# Designing a minibinder against an HD domain-containing protein

The target was an HD domain-containing protein from Actinomycetota, possibly one domain of a longer chain. Its site was mostly helical, with nonpolar side chains set among charged ones.

Target sequence: MTIPGLVAWSEATAERLLSPLGRRWEHVRQVAALADLVGAAFAADHGTLVAAAYLHDVGYAPSLALEGFHPLDGARFVRDQGHERLARLVAHHSGARFEAKLRGYGDYLDEFPFEDSDLDRALTYCDLTTGPRGTRLTLEQRVKEIMDRYGSGHVTPRAILQGVPDFERAVSETERLVEHAGVVINGSQALSR

Starting binder, 63 residues: MRKSLFSKSFRKELKKYLEQFLKEAEQGKFYLSDDDDDDDFSEYYPGGPIEIEDFSEEFWNLL

Co-folded model of the target and the binder:
Amino acid sequence: MTIPGLVAWSEATAERLLSPLGRRWEHVRQVAALADLVGAAFAADHGTLVAAAYLHDVGYAPSLALEGFHPLDGARFVRDQGHERLARLVAHHSGARFEAKLRGYGDYLDEFPFEDSDLDRALTYCDLTTGPRGTRLTLEQRVKEIMDRYGSGHVTPRAILQGVPDFERAVSETERLVEHAGVVINGSQALSR
Amino acid sequence: MRKSLFSKSFRKELKKYLEQFLKEAEQGKFYLSDDDDDDDFSEYYPGGPIEIEDFSEEFWNLL
């Protein structure tokens, strides 16, 4: 499959699986829109970033929710479709390993090698600076909305807090790459429908 | 060392949140949030009580 065909396939697949969920699809669309802008700073990997952004949350689809941990469920689906690198990016998106450890899924994520790349950091940037309704947020605003949404005892804010140094690095390094490439990313706001 | 992306007021809020979280874990308290239906089914902390040592030195230096 060509890279342009990969992006088209990823978008169609994410729409089919996630559009019944409403806000999850709104979030994903805006993550992918930001990934398209950011991806201009990534030569050969531009399309891969956009495809990964479309696919990163597909594990929330009821038809894919075998384990109930969406990075793993989504990654297994993407691998089964023949897209190994995308599967690795989906499995580890936005510091999934922190939550996986707390939920007892750490061993399962080992089946997907962690890339530890500028591309992974860019996906994290796009995801964590796009709110649950698709609006652009700062990392601070995103962490605060997660803390407010789940309460102090929930595993999700605990995992997010453990990942903060990595998330700050992802945001800072991605913004640096975008600036050095002369790419403009303001105006990639959520479009509500 | 990179300057934190978080404001002073937010870092203070994070410190308070974490202190309350550690206190609740010590007391055995755990509760669910209903705000998001993708992860609100667990009534228990599956990784056991969280401790101050679970956070990196880099994290503490942000606060």
């Amino acid at each position: 499959m060509t890279i342009p065909g990969l992006v088209a396939w990823s978008e169609a697949t994410a729409e089919r699986l996630l559009s019944p969920l409403g806000r999850r699809w709104e979030h994903v669309r805006q993550v992918a829109a930001l990934a398209d802008l950011v991806g201009a700073a990534f030569a050969a990997d531009h399309g891969t970033l956009v495809a990964a952004a479309y696919l990163h949350d597909v594990g929330y689809a009821p038809s894919l929710a075998l384990e109930g941990f969406h990075p793993l469920d989504g990654a297994r689906f993407v691998r089964d479709q023949g897209h190994e690198r995308l599967a690795r990016l989906v499995a580890h998106h936005s510091g999934a390993r922190f939550e996986a450890k707390l939920r007892g899924y750490g061993d399962y994520l080992d089946e997907f090698p962690f890339e530890d790349s500028d591309l992974d950091r860019a996906l994290t940037y796009c995801d964590l600076t796009t709110g649950p309704r698709g609006t652009r947020l700062t990392l601070e605003q995103r962490v605060k909305e997660i803390m407010d949404r789940y309460g102090s005892g929930h595993v999700t804010p605990r995992a997010i807090l453990q990942g903060v140094p990595d998330f700050e690095r992802a945001v800072s390094e991605t913004e640096r790459l975008v600036e050095h490439a002369g790419v403009v990313i303001n105006g990639s706001q959520a479009l509500s429908r | 060392m990179r300057k934190s992306l978080f404001s002073k007021s937010f870092r203070k809020e994070l410190k308070k949140y974490l202190e309350q979280f550690l206190k609740e874990a010590e007391q055995g308290k755990f509760y669910l949030s209903d705000d998001d239906d993708d992860d609100d089914f667990s009534e228990y902390y599956p990784g056991g009580p969280i401790e101050i040592e679970d956070f990196s030195e880099e994290f503490w230096n942000l606060l």

All structures and outcomes here were computed, not measured. Each mutant was built from the best design so far, called the baseline. Residues numbered above 63 belong to the target, and the rest to the binder unless stated otherwise.

## E to L at position 13, L to F at position 62

These substitutions left predicted binding about level with the start, which remained the baseline. They lay in the binder's first and second helices, respectively. Neither design could be placed reliably on the target, so there were no contacts to interpret.

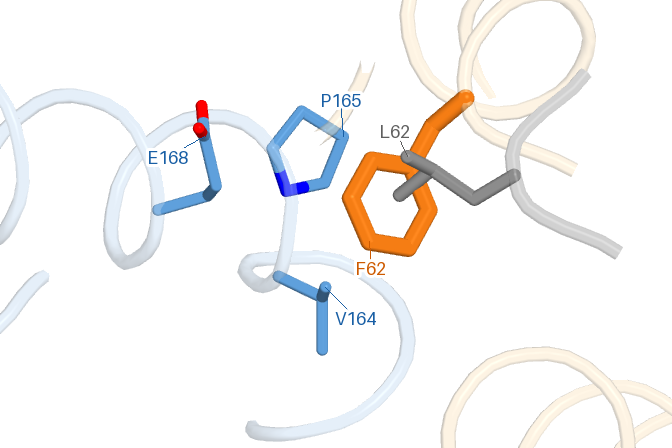
L to F at position 62 near V164, P165 and E168, with the old side chain gray, the new orange and target residues blue. Here and below, any dashes link polar atoms that lie close in one sampled model; the text follows the consensus of the predictions, so the two can differ.

## A to S at position 25, F to W at position 59

In this binder, the pair boosted predicted binding, and both were kept. The binder now took a defined position. S25, in the first helix, hydrogen-bonded to target R158. W59, in the second, rested against L161, Q162 and P165 and hydrogen-bonded to the L161 backbone. Each added a polar group its predecessor lacked, so either could have helped.

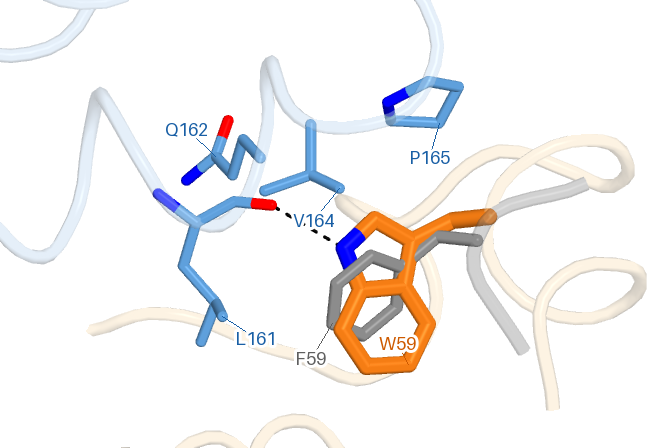
F to W at position 59, with target L161, Q162, V164 and P165.

## F to I at position 21, G to V at position 48

Built from that baseline, this mutant was the stronger predicted binder and replaced it. In the first helix, I21 kept phenylalanine's contacts with target S152, R158 and L161 but gave up M147 and P157. Loop residue V48 reached L102, where glycine had made no lasting contact.

The binder also shifted, bringing F10 and E13 against M147 and losing the S25 hydrogen bond, among other contacts. The gain may have come from new nonpolar packing, the reseating, or both.

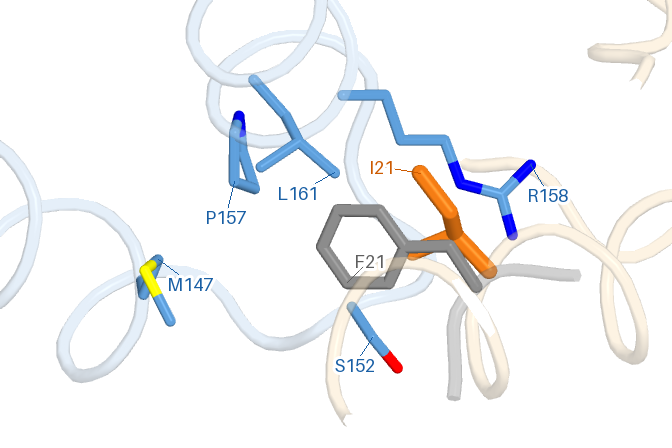
F to I at position 21, with target M147, S152, R158 and L161.

## F to L at position 6, Y to W at 17, I to V at 21, I to Q at 50

With these substitutions, binding would probably be severely compromised, so the baseline stood. Loop residue L6 lost target V164, V21 retained only R158, and polar Q50 merely grazed L102, where isoleucine had met both L102 and R158. In the first helix, W17 kept tyrosine's packing partners. Thinner nonpolar contact was a plausible cause, though no one substitution could be blamed.

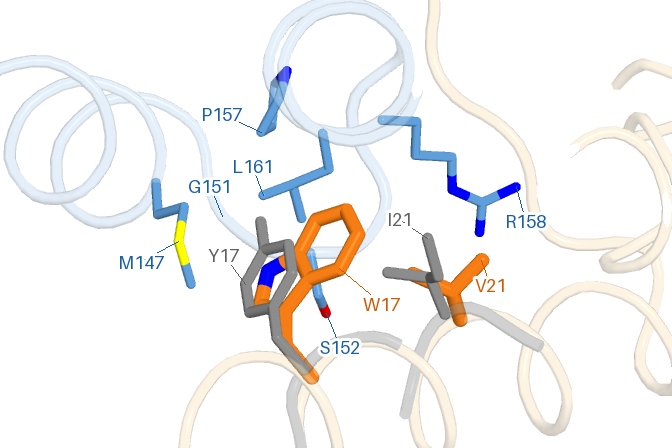
Y to W at position 17 and I to V at 21, with target M147, S152, R158 and L161.

## L to F at position 14, S to N at 25, F to L at 30, E to D at 58

Adding this set was expected to weaken binding, and it was dropped. F14 exchanged target M147 for L161. In the second helix, the shorter D58 lost glutamate's salt bridge to R169 and most of its contact with P165. These losses may have outweighed a hydrogen bond from N25 to R158 and closer packing of loop residue L30 against V155 and R158.

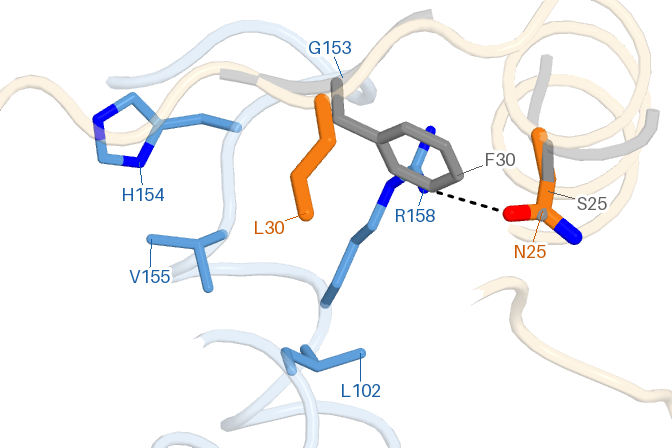
F to L at position 30 and S to N at 25, with target G153, V155 and R158.

## L to I at position 14

The binder was altered by L to I at position 14, and its modelled grip tightened. Leucine, in the first helix, had touched target M147; isoleucine touched both M147 and L161. Elsewhere, F6 reached V143, and R2 and Y17 hydrogen-bonded to the backbones of P165 and M147, respectively, while L18, Q20 and S33 lost contacts.

Isoleucine is the same size as leucine but branches nearer the backbone, so the benefit probably came from shape. I14 joined the baseline.

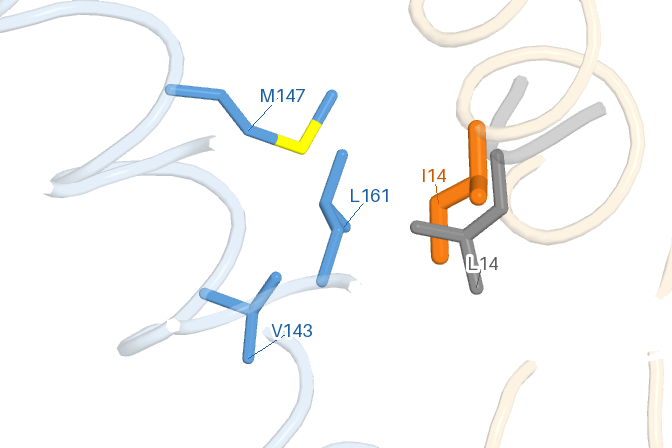
L to I at position 14, with target V143, M147 and L161.

## E to L at position 13, L to A at 32, D to E at 36, E to D at 58

This combination sent predicted binding far below the baseline and was discarded. L13 lost a salt bridge to target K144, and D58 again lost the one to R169. In the long loop, A32 gave up leucine's packing against R103 and V155, making a backbone hydrogen bond to H154 instead. Neither acid at position 36 held the target steadily. The lost charge pairs and packing could both have contributed.

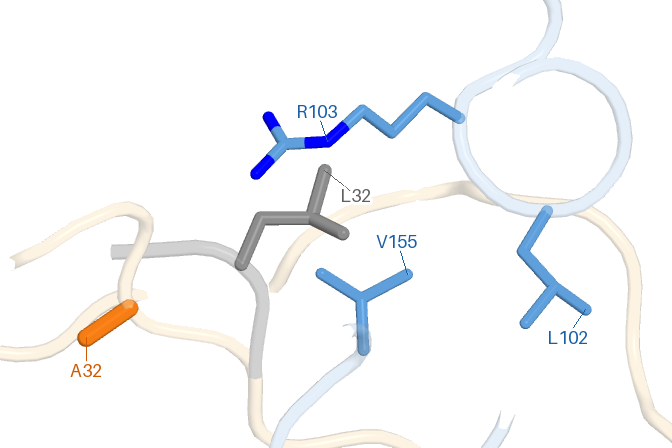
L to A at position 32, with target L102, R103 and V155.

## D to S at position 35, L to I at position 62

These substitutions reduced predicted binding and were not kept. Loop residue D35 had leaned on target Y150 and hydrogen-bonded to it; serine did neither. I62 still met P165 but no longer E168, perhaps because its branching fitted this spot less well. This mutant alone could not separate the effects.

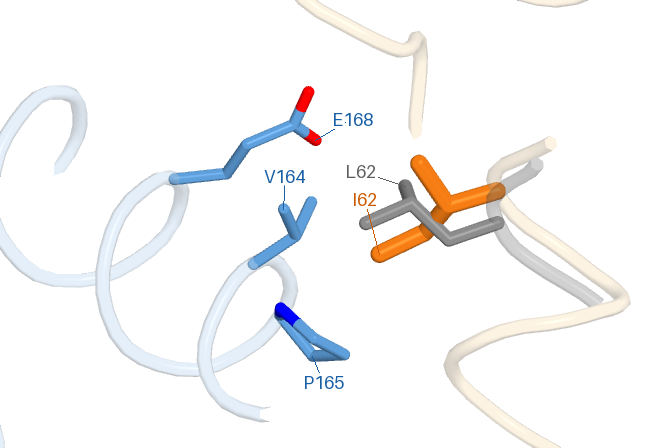
L to I at position 62, with target V164, P165 and E168.

## F to I at position 30, V to K at position 48

This mutant was the weaker predicted binder, leaving the baseline unchanged. Position 30 only brushed the target with either side chain. V48, however, had nestled against target K101 and L102, with a hydrogen bond between its backbone and that of L102, and lysine kept only glancing contact. A positive charge beside K101 may have been unfavorable.

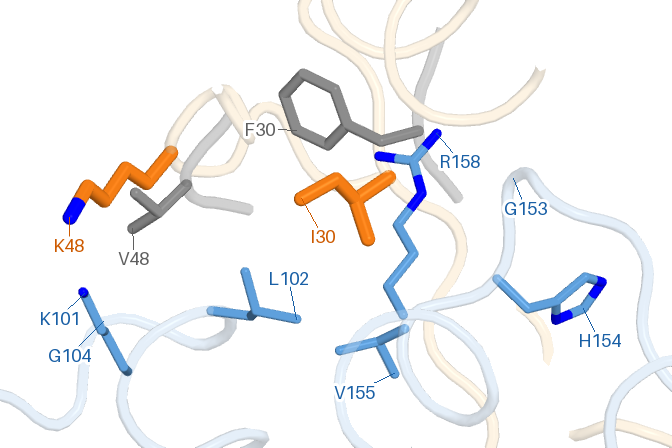
V to K at position 48 and F to I at 30, with target K101, L102, G153 and R158.

## F to R at position 6, D to P at 35, D to N at 54, L to Q at 62

If these substitutions were made, binding would probably be greatly impaired; none was carried forward. The mutant had no dependable placement, so only the old contacts offered clues. F6 had covered target L139, E140, V143 and V164, a largely nonpolar patch likely to suit arginine poorly. D35 had bonded to Y150, D54 had paired with K101, and L62 had lain against P165 and E168.

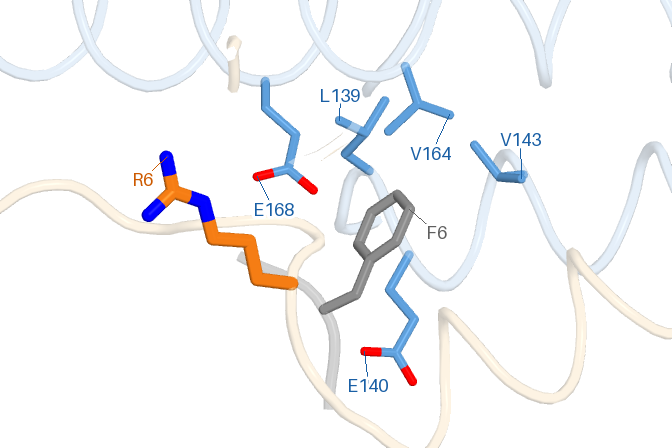
F to R at position 6, overlaid on the baseline pose, with target L139, E140, V143 and V164.

## F to K at position 10, E to M at position 24

Adding this pair to the first helix was expected to make binding much weaker, and the baseline stayed. Again, no reliable arrangement emerged. F10 had sat among target E140, V143, K144 and M147, while E24 had hydrogen-bonded to S152 and the G153 backbone and formed a salt bridge with R158. Putting charge in place of a packed ring, or removing a well-paired carboxylate, could each have been costly.

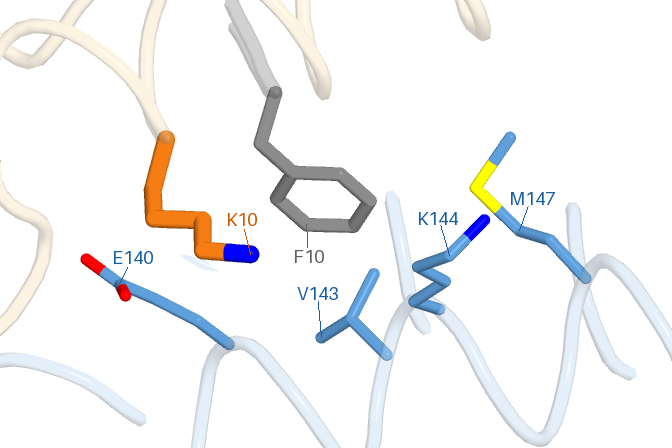
F to K at position 10, with target E140, V143, K144 and M147.

## Y to V at position 17

The binder was altered by Y to V at position 17, and its predicted grip loosened sharply, so tyrosine stayed. Y17 had lain against target M147, S152, P157 and L161 and hydrogen-bonded to the backbones of M147, G151 and S152. Valine reached only L161, and binder I14 and E24 lost contacts too. This isolated substitution suggested that tyrosine's long ring and hydroxyl helped seat the surrounding helix.

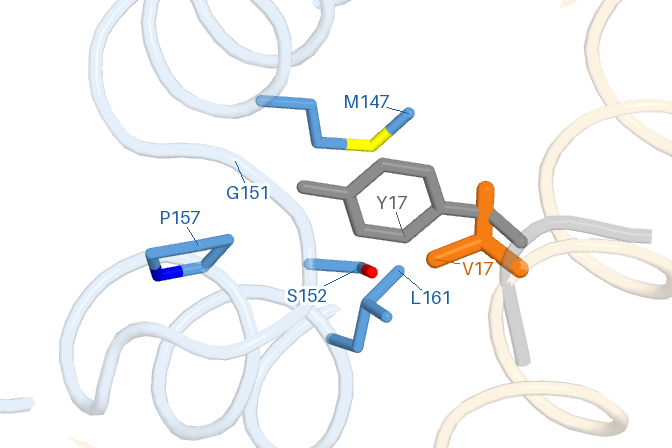
Y to V at position 17, with target M147, G151, S152, P157 and L161.

## L to Y at position 5, D to E at 54, L to F at 62, L to Y at 63

With these substitutions, predicted binding was far down on the baseline, and they were set aside. Near the chain ends, Y5 added contact with target S172 and Y63 hydrogen-bonded to E168, but F62 lost P165 and scarcely met E168. E54 paired with R158 instead of K101. The binder shifted, and R2 and Y17 lost hydrogen bonds to the target backbone. The larger side chains may have made local contacts at the expense of overall fit.

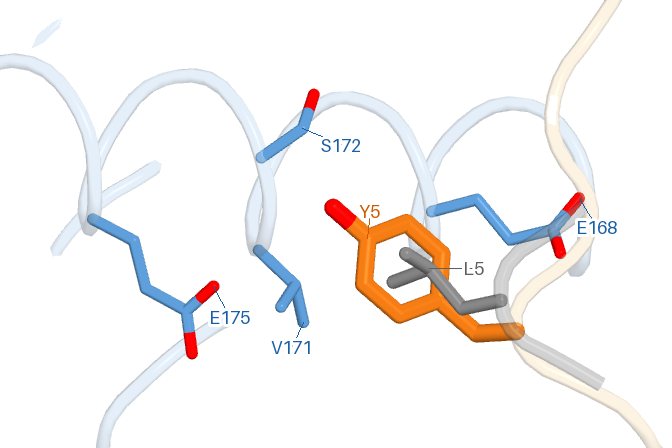
L to Y at position 5, with target E168, V171 and S172.

## S to G at position 33, P to S at 46, I to V at 50, W to F at 59

In this binder, the set boosted predicted binding and became the baseline. G33 made a backbone hydrogen bond to target H154, where serine had made no stable contact. Position 46 stayed clear of the target, and V50 kept R158 but lost L102 and Q162. The restored F59 gave up tryptophan's hydrogen bond and lay against L161, V164 and P165.

In the long loop, D35 gained R149, F41 gained Y150, and D36 formed a salt bridge with target R24, although binder E24 lost its own with R158. Added flexibility may have let the loop settle, but no substitution was tested alone.

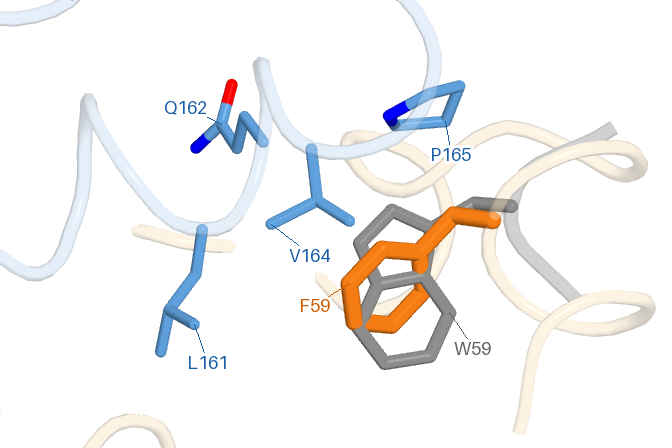
W to F at position 59, with target L161, Q162, V164 and P165.

## D to S at position 35, F to S at position 41

This mutant was predicted to be neither clearly stronger nor weaker, so the baseline was retained. S35 lost aspartate's salt bridge to target R149, and S41 lost the ring's packing against Y150 and H154. The contacts did not explain this tolerance. It hinted that L to I at position 62 had caused the earlier decline involving S35, although the baseline had since changed.

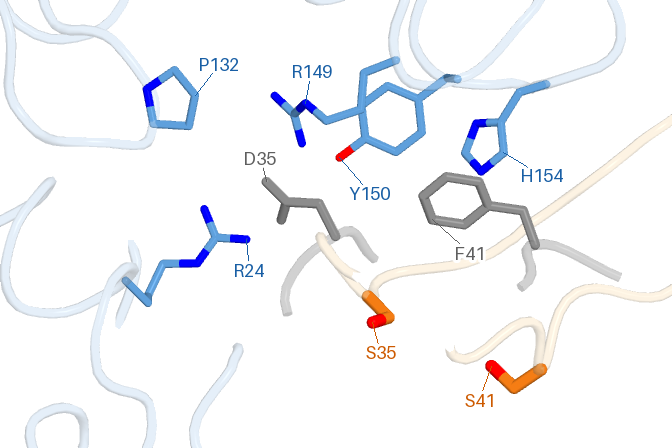
D to S at position 35 and F to S at 41, with target R149, Y150 and H154.

## L to V at position 5, F to H at position 55

With these loop substitutions, binding would probably be badly compromised, and neither was kept. The mutant could not be positioned with confidence. L5 had contacted target E168 and V171, and F55 had covered L161 and Q162. Valine's shorter reach or histidine's greater polarity may have undermined that packing.

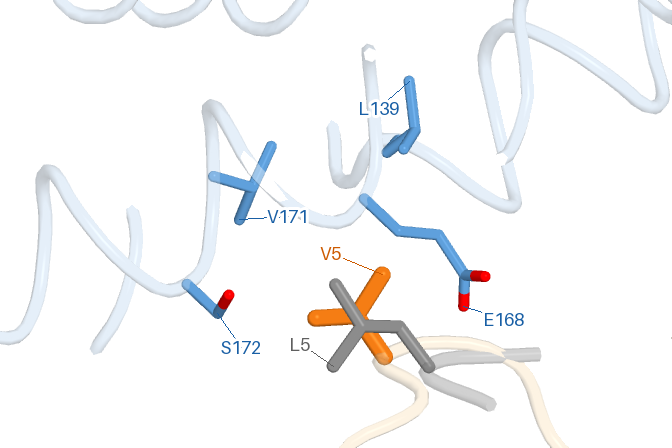
L to V at position 5, with target L139, E168 and V171.

## The best design

The best design carried L to I at position 14, F to I at 21, A to S at 25, S to G at 33, P to S at 46, G to V at 48 and I to V at 50. It was predicted to bind far better than the start, through a confidently modelled interface.

Final sequence: MRKSLFSKSFRKEIKKYLEQILKESEQGKFYLGDDDDDDDFSEYYSGVPVEIEDFSEEFWNLL

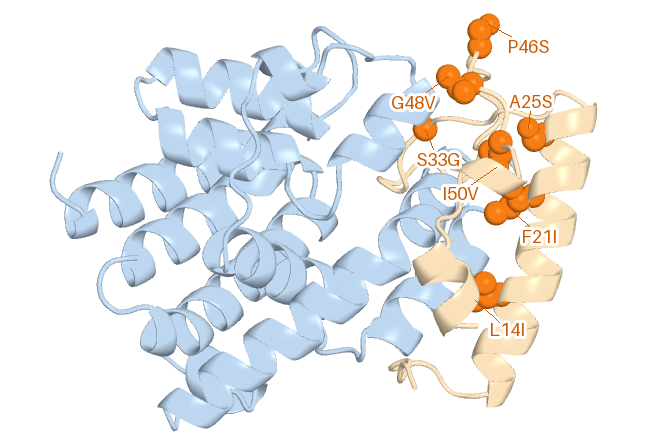
The final complex, with the target pale blue, the binder pale orange and side chains differing from the start as orange spheres.

## What this target wants from a binder

The predictions favored a first helix presenting F10, I14, Y17 and I21 to the surface around target M147 and L161. The clearest evidence supported isoleucine at position 14 and, at 17, a tyrosine that both packed and hydrogen-bonded to the target backbone.

Combined substitutions suggested, less firmly, nonpolar side chains around this core: L5 against V171, F6 against L139 and V164, V48 against L102, and F55, F59 and L62 along the helix bearing L161 and P165. They also favored glutamate at 13 and 58, opposite K144 and R169, and at 24 beside S152.

The predictions tolerated serine at 35 and 41 together. They disfavored shrinking Y17 to valine, as well as mutants that put positive charge at 6, 10 or 48, shortened E58, or crowded the chain ends with aromatic rings.